# Design review of a nanobody against a Lysinibacillus LXG protein

A tyrosine on a helix was the most distinctive residue of the target site, which also included aliphatic side chains, several polar groups and a loop rich in methionine and isoleucine. The target was an LXG domain-containing protein from Lysinibacillus, and the binder was a nanobody.

Target sequence: MYSIANFKILVDKQAEIDKIYQQCTHIIESTVTPKLQAEVDRLLKLIEDKLSKQGFTVTKTSTGLIANYQEATINVDKHSKNLEEWFYINLNSYAKDQVGIVLDMSPIMMPRISNQLDGYTDIIEQMTDTLKQAKSLQKACTNPTFIYKTQGNKVFQSAQDVVDYYFQA

Starting nanobody: EVQLVESGGGLVQPGGSLRLSCAASGFDFGDYQMSWVRQAPGKGLEWIGRIFFFGYSDYNPSLQSLVTISRDNSKNTLYLQMNSLRAEDTATYYCARDGKKGTDELEYWGQGTTVTVSS

Predicted starting complex, target first:
């Protein structure tokens, strides 16, 4: 259904979506990115402190840390994802895993994979869903909190929980 | 005209890694969100994830720990990094762009690049 009223709705929704995403760009740079870096620093510091107390010699690297105790080596090595920070954790050949620091937000709406687009009414519904997702993202970015995920989908709420999971005394 | 061309597919052993590229032309790449989608033989389309023009990305929860999407707007190129690959990751991988900025409908597709995970 194509009408001037529907056309105005599309234009208004597109403008609102554009505005929210532009605001998200600013919020991400000013708030999310610095707080994510602070979570990275906190995690690495906690790992260093824990392993040092357990007798490891800890050496900082440009991408994380290496800890040595006799022939044992623990390697914690950063590899970045978009607005996420992931680390490989290797204990010689005994264990390999990944842990990621990820923005805590509501589950996302997956896009439609469709062979057909039906008129403006269907597009209005799609843009309404996009606007809802944009508002959810904006809310999550405005007061960001982070969760910690392992490769096996275990989730923790703090850096200390990650340390306790990987490096129990 | 909108053109998307995937590359980097091939044969990889289980546990291996692979990086796919998608070269974009015919539109202002930096203004659009982009998606990766795959289709395993005999299966339907599976959305992998997307990256917004401002750098935020989100992923199909079942694949989140295995994949990373990135973009280089100066090269008009979209990337998919895949790690710890398994036989079930064998598929044709497509990059896709929405039909309008900010919509979630994938309208423009590349030809695909095939990834085979086999020992």
């Amino acid at each position: 259904m194509y009408s001037i009223a529907n056309f105005k709705i599309l234009v208004d929704k597109q403008a609102e979506i554009d505005k929210i995403y532009q605001q998200c760009t600013h919020i991400i740079e000013s708030t999310v990115t610095p707080k994510l870096q602070a979570e990275v620093d906190r995690l690495l510091k906690l790992i260093e402190d824990k392993l040092s107390k357990q007798g490891f010699t800890v050496t900082k690297t440009s991408t994380g840390l290496i800890a040595n105790y006799q022939e044992a080596t623990i390697n914690v090595d950063k590899h970045s994802k978009n607005l996420e920070e992931w680390f490989y954790i290797n204990l010689n050949s005994y264990a390999k895993d990944q842990v990621g620091i990820v923005l805590d937000m509501s589950p996302i709406m997956m896009p439609r994979i469709s062979n057909q687009l039906d008129g403006y009414t269907d597009i209005i519904e799609q843009m309404t869903d996009t606007l809802k997702q944009a508002k959810s993202l904006q809310k999550a970015c405005t007061n960001p909190t982070f969760i910690y995920k392992t490769q096996g989908n275990k989730v923790f709420q703090s850096a200390q929980d990650v340390v306790d999971y990987y490096f129990q005394a | 005209e909108v053109q998307l061309v995937e590359s980097g597919g091939g044969l990889v052993q289980p546990g291996g890694s692979l990086r796919l590229s998608c070269a974009a032309s015919g539109f202002d790449f930096g203004d659009y969100q982009m998606s990766w989608v795959r289709q395993a033989p005999g299966k339907g389309l599976e959305w992998i994830g997307r990256i917004f023009f401002f750098g935020y990305s989100d992923y199909n929860p079942s694949l989140q720990s295995l994949v990373t999407i990135s973009r280089d707007n100066s090269k008009n190129t979209l990337y998919l990094q895949m790690n710890s690959l398994r036989a079930e990751d064998t598929a044709t991988y497509y990059c896709a762009r929405d039909g309008k900025k900010g919509t979630d409908e994938l309208e423009y597709w590349g030809q695909g690049t095939t990834v085979t995970v086999s020992s």

All structures and binding outcomes here came from computational prediction, and none was measured. Numbering ran sequentially along each chain, with no antibody scheme. Every replacement was made in the binder, starting from the best design so far, called the reference.

1. F54->N exchanged an aromatic ring in CDR2 for a small amide. The starting design had no reliable placement on the target, so the ring's contacts were unknown. The mutant came out behind in the prediction. It could not be placed either, leaving the comparison uncertain and unexplained.

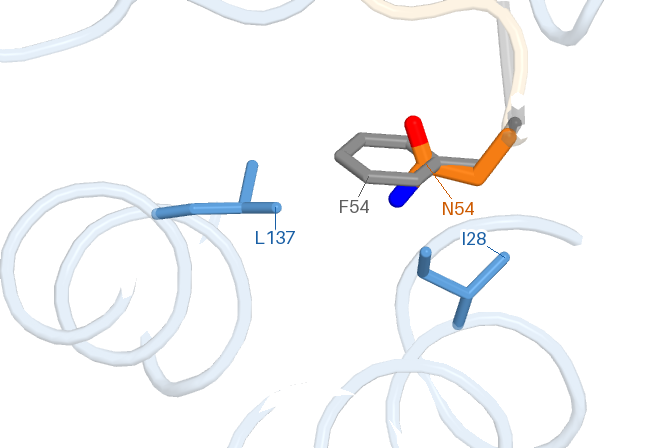
F54->N is overlaid near target I28 and L137, with the old side chain gray, the new one orange and target residues blue. Here and below, any dashes link polar atoms that lie close in one sampled model; only those that persist from model to model count as bonds in the text.

2. F54->S put a still smaller polar group in place of the same phenylalanine. Predicted binding was reduced, again without a trustworthy pose. Together, the two mutants tentatively suggested that this position needed bulk or nonpolar surface.

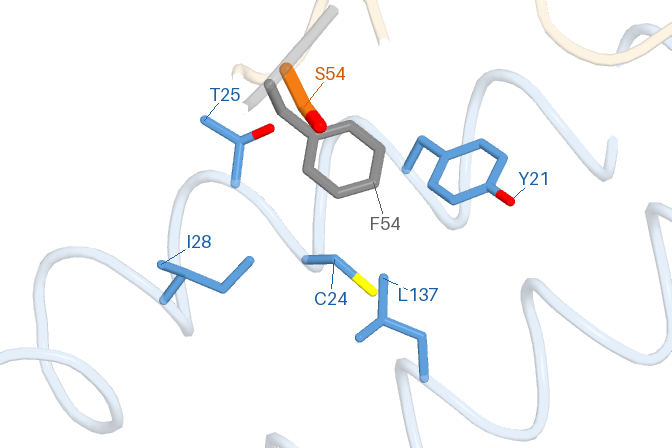
F54->S is shown with target Y21, C24, T25, I28 and L137.

3. D58->Q + D104->T removed an acid from each of CDR2 and CDR3, neither with known partners. The modelled interface improved, and this mutant became the reference. A defined pose emerged, in which Q58 rested against target I108 and T104 grazed target P111, Q126 and T130. Neutral side chains may have been easier to bury on this uncharged surface, although neither replacement was tested alone.

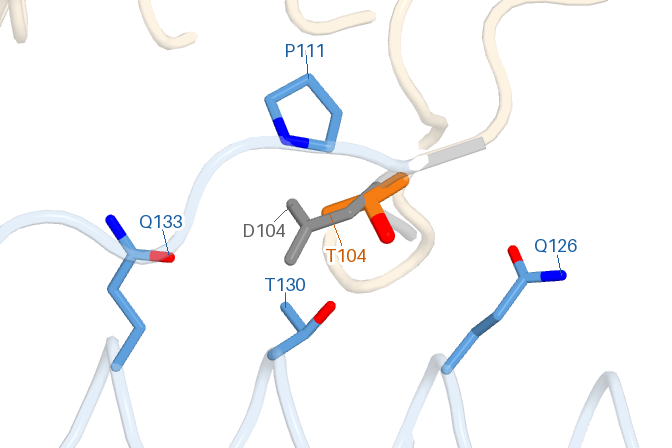
D104->T is shown with target P111, Q126, T130 and Q133.

4. F52->S removed a CDR2 ring that lay against target Y21. Predicted affinity was much lower, and the binder lost its defined placement. Serine was probably too small and polar to substitute for the contact between the two rings.

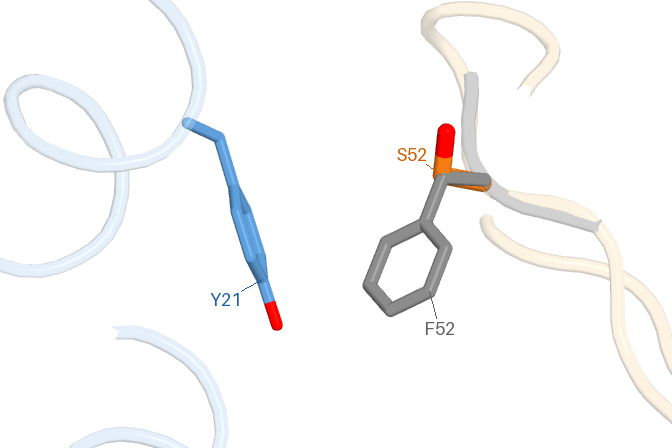
F52->S is overlaid on the reference pose beside target Y21.

5. K101->S shortened a CDR3 lysine that leaned on target D18 and made a backbone hydrogen bond to target Q14. The mutant came out ahead in the prediction and was carried forward. S101 hydrogen-bonded to both residues, while binder T104 settled against target P111. A short hydroxyl apparently suited this polar spot better than a long, flexible cation, despite the nearby acid.

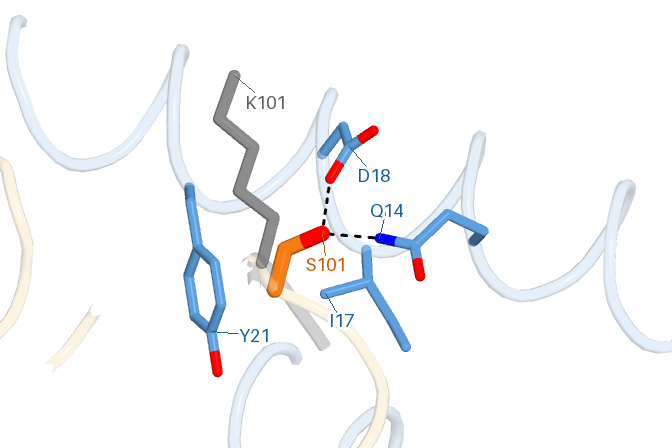
K101->S is shown with target Q14, I17, D18 and Y21.

6. F52->Y added a hydroxyl to the ring touching target Y21. Predicted binding was reduced, so the reference stood. The ring contact survived, but binder G102 lost its backbone hydrogen bond to target T130. In this background, accommodating the hydroxyl may have disturbed the seating of CDR3.

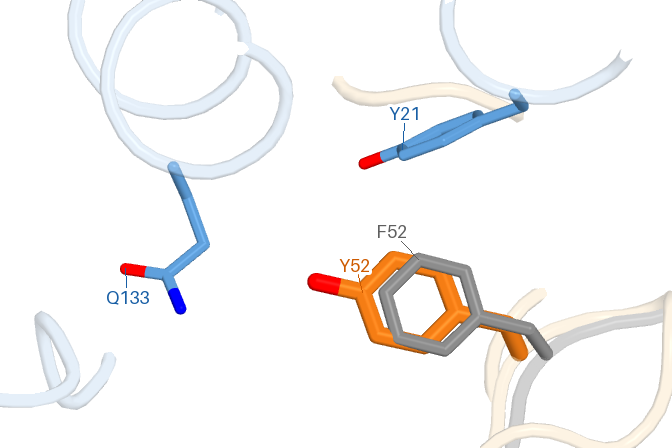
F52->Y is shown with target Y21 and Q133.

7. R50->T + T103->P changed an arginine that skimmed target I108 through P111 and Q133, and a threonine lightly touching target I123, Q126 and M127. The modelled interface deteriorated, and no reliable pose remained. Either the loss of arginine's reach or proline's constraint on the CDR3 backbone could have been responsible.

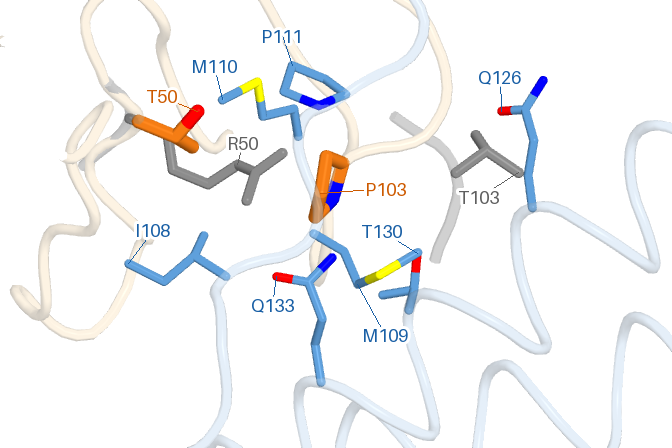
R50->T + T103->P is overlaid on the reference pose near target I108 through P111, Q126, T130 and Q133.

8. F52->Y + Q58->E + G102->N altered the ring against target Y21, the amide against target I108 and the glycine whose backbone bonded to target T130. Predicted affinity was lower, with the binder's position unresolved. A charge beside isoleucine and a side chain in place of glycine were plausible liabilities, but neither could be separated from the tyrosine's effect.

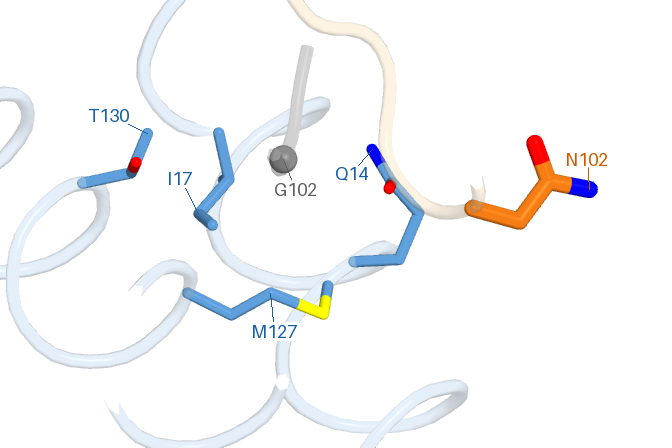
G102->N is overlaid on the reference pose near target Q14, I17, M127 and T130.

9. S101->Y placed a large ring where serine had hydrogen-bonded to target Q14 and D18. The prediction put this mutant behind the reference. Y101 lay against target D18 but made neither bond, probably because its hydroxyl sat too far from the backbone to take over serine's role.

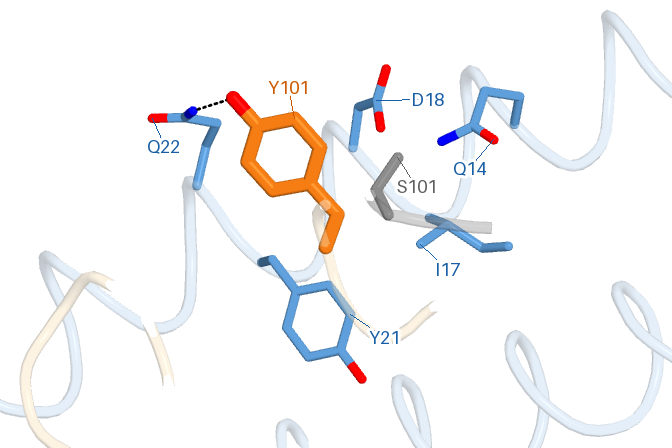
S101->Y is shown with target Q14, I17, D18, Y21 and Q22.

10. G102->H + L106->Y enlarged two CDR3 residues, the glycine bonded through its backbone to target T130 and a leucine resting on target P111. Predicted binding was reduced. H102 only brushed target Q14, and Y106 found no consistent partner. With both original contacts gone, the added bulk seemed to fit poorly, though the cost could not be assigned to either position.

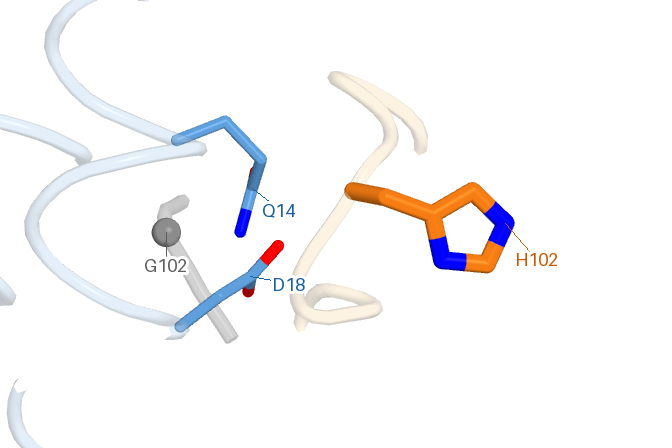
G102->H is shown as an overlay near target Q14 and D18.

11. Y56->I put a branched aliphatic side chain in place of a CDR2 tyrosine touching target L83 and L137. Predicted affinity was much higher, and the mutant became the reference. I56 nestled among target I28, L83, L103, M105 and L137, suggesting a hydrophobic pocket better filled by a compact hydrocarbon than by a long ring with a polar tip. Binder I51, F52 and F54 gained packing against target N82, L137 and C24, respectively. These gains apparently outweighed the loss of hydrogen bonds from binder S57 and Q64 to target N82 and K81.

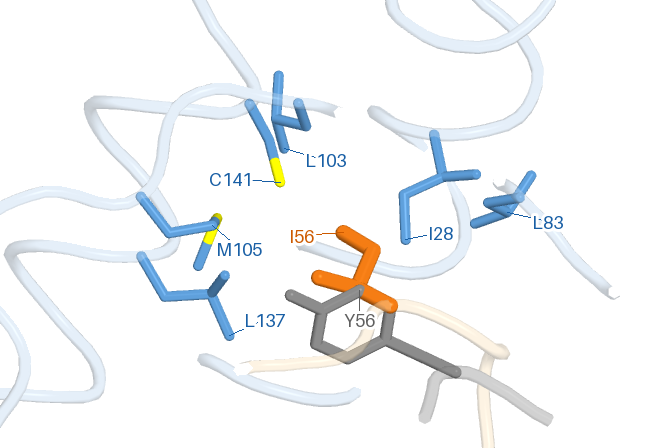
Y56->I is shown with target I28, L83, L103, M105, L137 and C141.

12. R50->F + F53->Y + S57->E changed an arginine now hydrogen-bonded to target Q133, a ring against target Y21 and a serine grazing target E84 and M105. The modelled interface deteriorated sharply, leaving no dependable pose. Phenylalanine could not supply arginine's hydrogen bond, and the new glutamate may have repelled target E84, but the individual effects were unresolved.

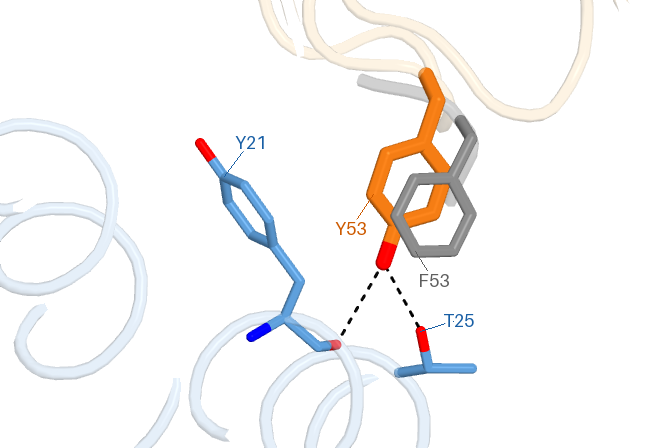
F53->Y is shown with target Y21 and T25.

13. G55->A added a methyl group to a CDR2 glycine in light contact with target N82 and L83. The mutant fell behind in the prediction. A55 brushed only target N82, and binder F54 lost target C24, although binder Q64 gained packing on target K149. Glycine's backbone freedom may have helped its two hydrophobic neighbours seat together.

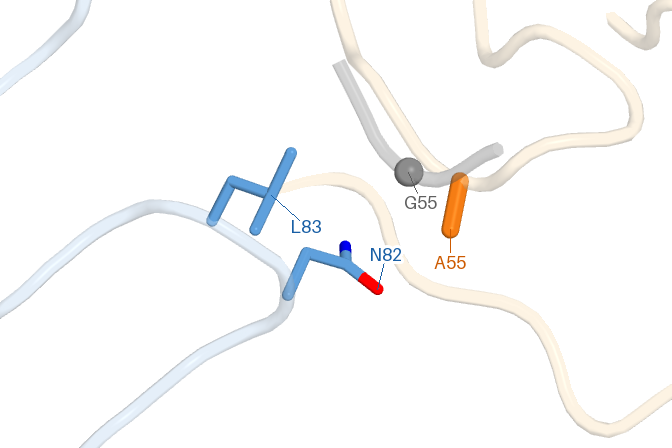
G55->A is shown with target N82 and L83.

14. Q33->W + I51->N + E105->N spanned all three CDRs, where Q33 grazed target Y21, I51 rested on target N82 and E105 lay against target L117. Predicted binding was greatly reduced. W33 packed against target Y21 and N105 against target Y120 and Q126, while N51 had no lasting contact. Binder F54 gave up target Y21, C24 and L137 for T25, so the new contacts probably came at the expense of central hydrophobic packing.

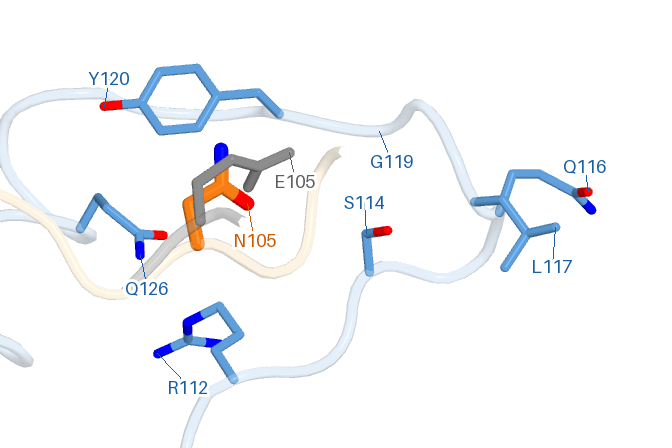
E105->N is shown with target residues including L117, Y120 and Q126.

15. D31->K + F52->Y + T103->A changed a CDR1 acid with no stable partner, the ring against target Y21 and L137, and a threonine resting on target Q126. Predicted binding was improved, and all three replacements were kept. K31 remained unengaged, Y52 retained both partners, and A103 skimmed target L117, I123 and Q126. Binder R50 gained packing on target P111, and Q58 bonded to the backbone of target I108. Binder W47 moved from target I108 to I113, which binder W109 released. A better fit along this loop may have helped, but the contacts did not reveal which replacement mattered, and Y52 alone had been unfavorable in an earlier reference.

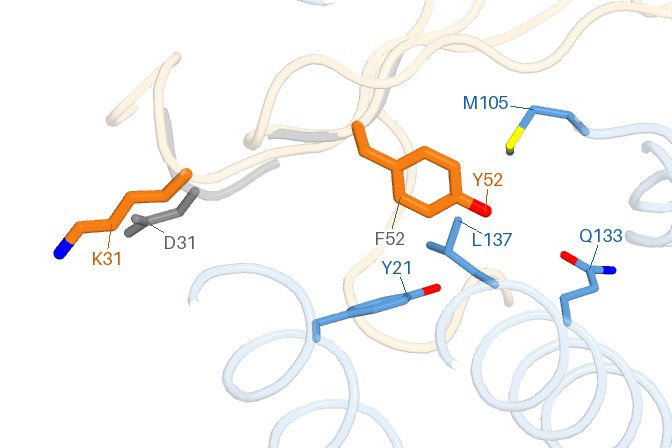
D31->K + F52->Y is shown with target Y21, M105, Q133 and L137.

16. I56->Y + K100->R + A103->D replaced the isoleucine in the hydrophobic pocket, a lysine grazing target Q14 and the alanine near target L117, I123 and Q126. The mutant came out far behind in the prediction, and its pose shifted. R100 formed a salt bridge with target D18 and D103 brushed target I123, but Y56 lacked isoleucine's contacts with target I28 and L103. The salt bridge and new hydrogen bonds elsewhere apparently could not offset poorer pocket filling.

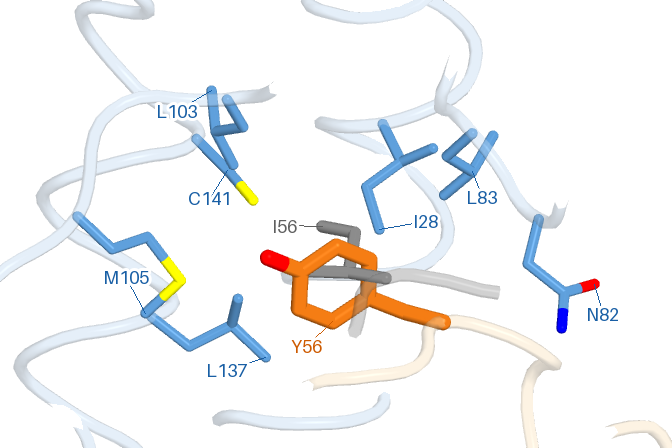
I56->Y is shown with target residues including I28, L83, L103, M105 and L137.

17. I56->Y alone changed the residue surrounded by target I28, L83, L103, M105 and L137. Predicted affinity was far lower. The binder shifted again, and Y56 kept only target I28 and L83. Binder R50 lost its hydrogen bond to target Q133, while I51 and F54 lost target N82 and C24, respectively. This reversal supported the inference that isoleucine helped seat the surrounding CDR2.

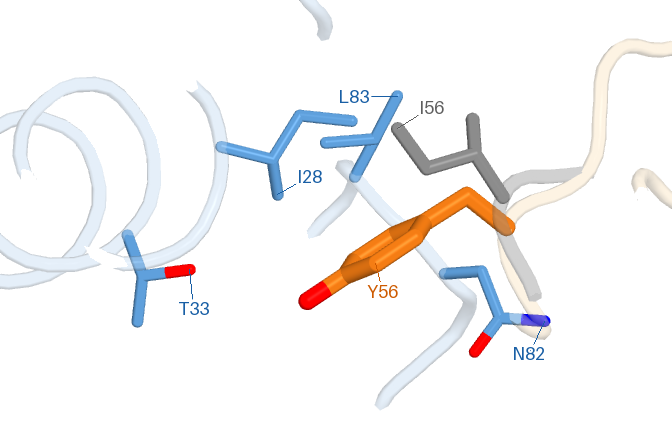
I56->Y is shown as an overlay near target I28, T33, N82 and L83.

18. F53->Y + L106->N added polarity to a ring against target Y21 and to a position skimming target I113, S114 and N115. Predicted binding was essentially unchanged, and the reference was retained. Y53 still met target Y21, and N106 brushed target I113. Both positions were probably peripheral enough to tolerate a polar group.

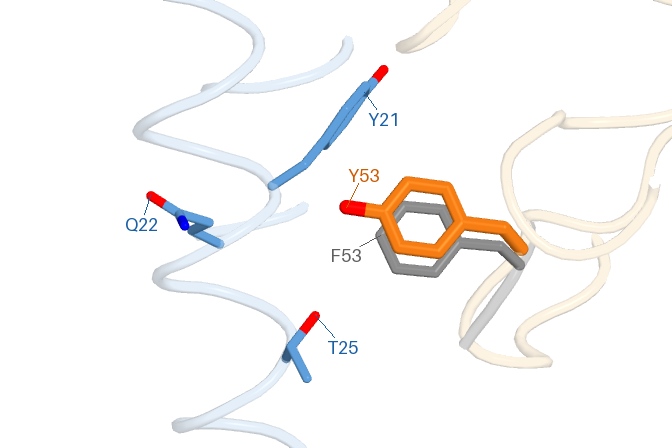
F53->Y is shown with target Y21, Q22 and T25.

The best design was mutant 15, which carried D31->K + F52->Y + Y56->I + D58->Q + K101->S + T103->A + D104->T. It came out far ahead of the start in the prediction, with a confidently modelled interface.

Final nanobody: EVQLVESGGGLVQPGGSLRLSCAASGFDFGKYQMSWVRQAPGKGLEWIGRIYFFGISQYNPSLQSLVTISRDNSKNTLYLQMNSLRAEDTATYYCARDGKSGATELEYWGQGTTVTVSS

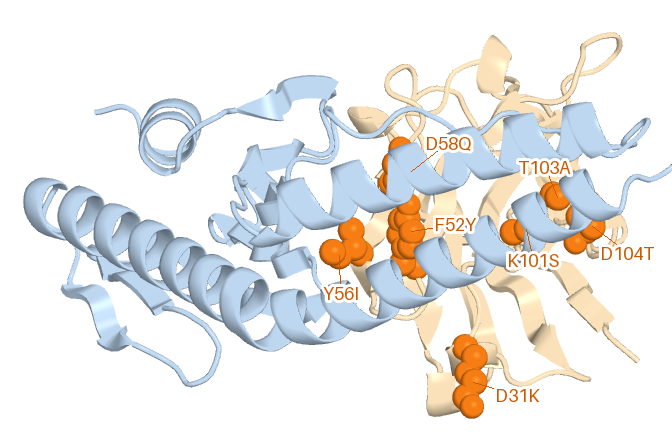
The final complex is shown with the target pale blue, the binder pale orange and side chains differing from the start as orange spheres.

The predictions favored an interface built around CDR2, above all isoleucine at binder position 56 in the pocket of target I28, L83, L103, M105 and L137. They also favored aromatic rings at binder positions 52 to 54 around target Y21, glycine at 55, and a small polar residue at 101 near target Q14. In the final model, binder R50 hydrogen-bonded to target Q133, and neutral Q58 to the backbone of target I108 and M109. Binder framework residues L45, W47, N60 and P61 covered target M110, P111 and I113, though none was varied.

The changes to avoid, according to the predictions, were tyrosine at binder position 56 or 101, alanine at 55, and small polar side chains at 52 or, less certainly, 54. Replacing binder R50 or G102 was also disfavored, though only tested in combinations. Overall, the predictions favored keeping CDR2 snugly packed on the target's hydrophobic surface over adding contacts elsewhere.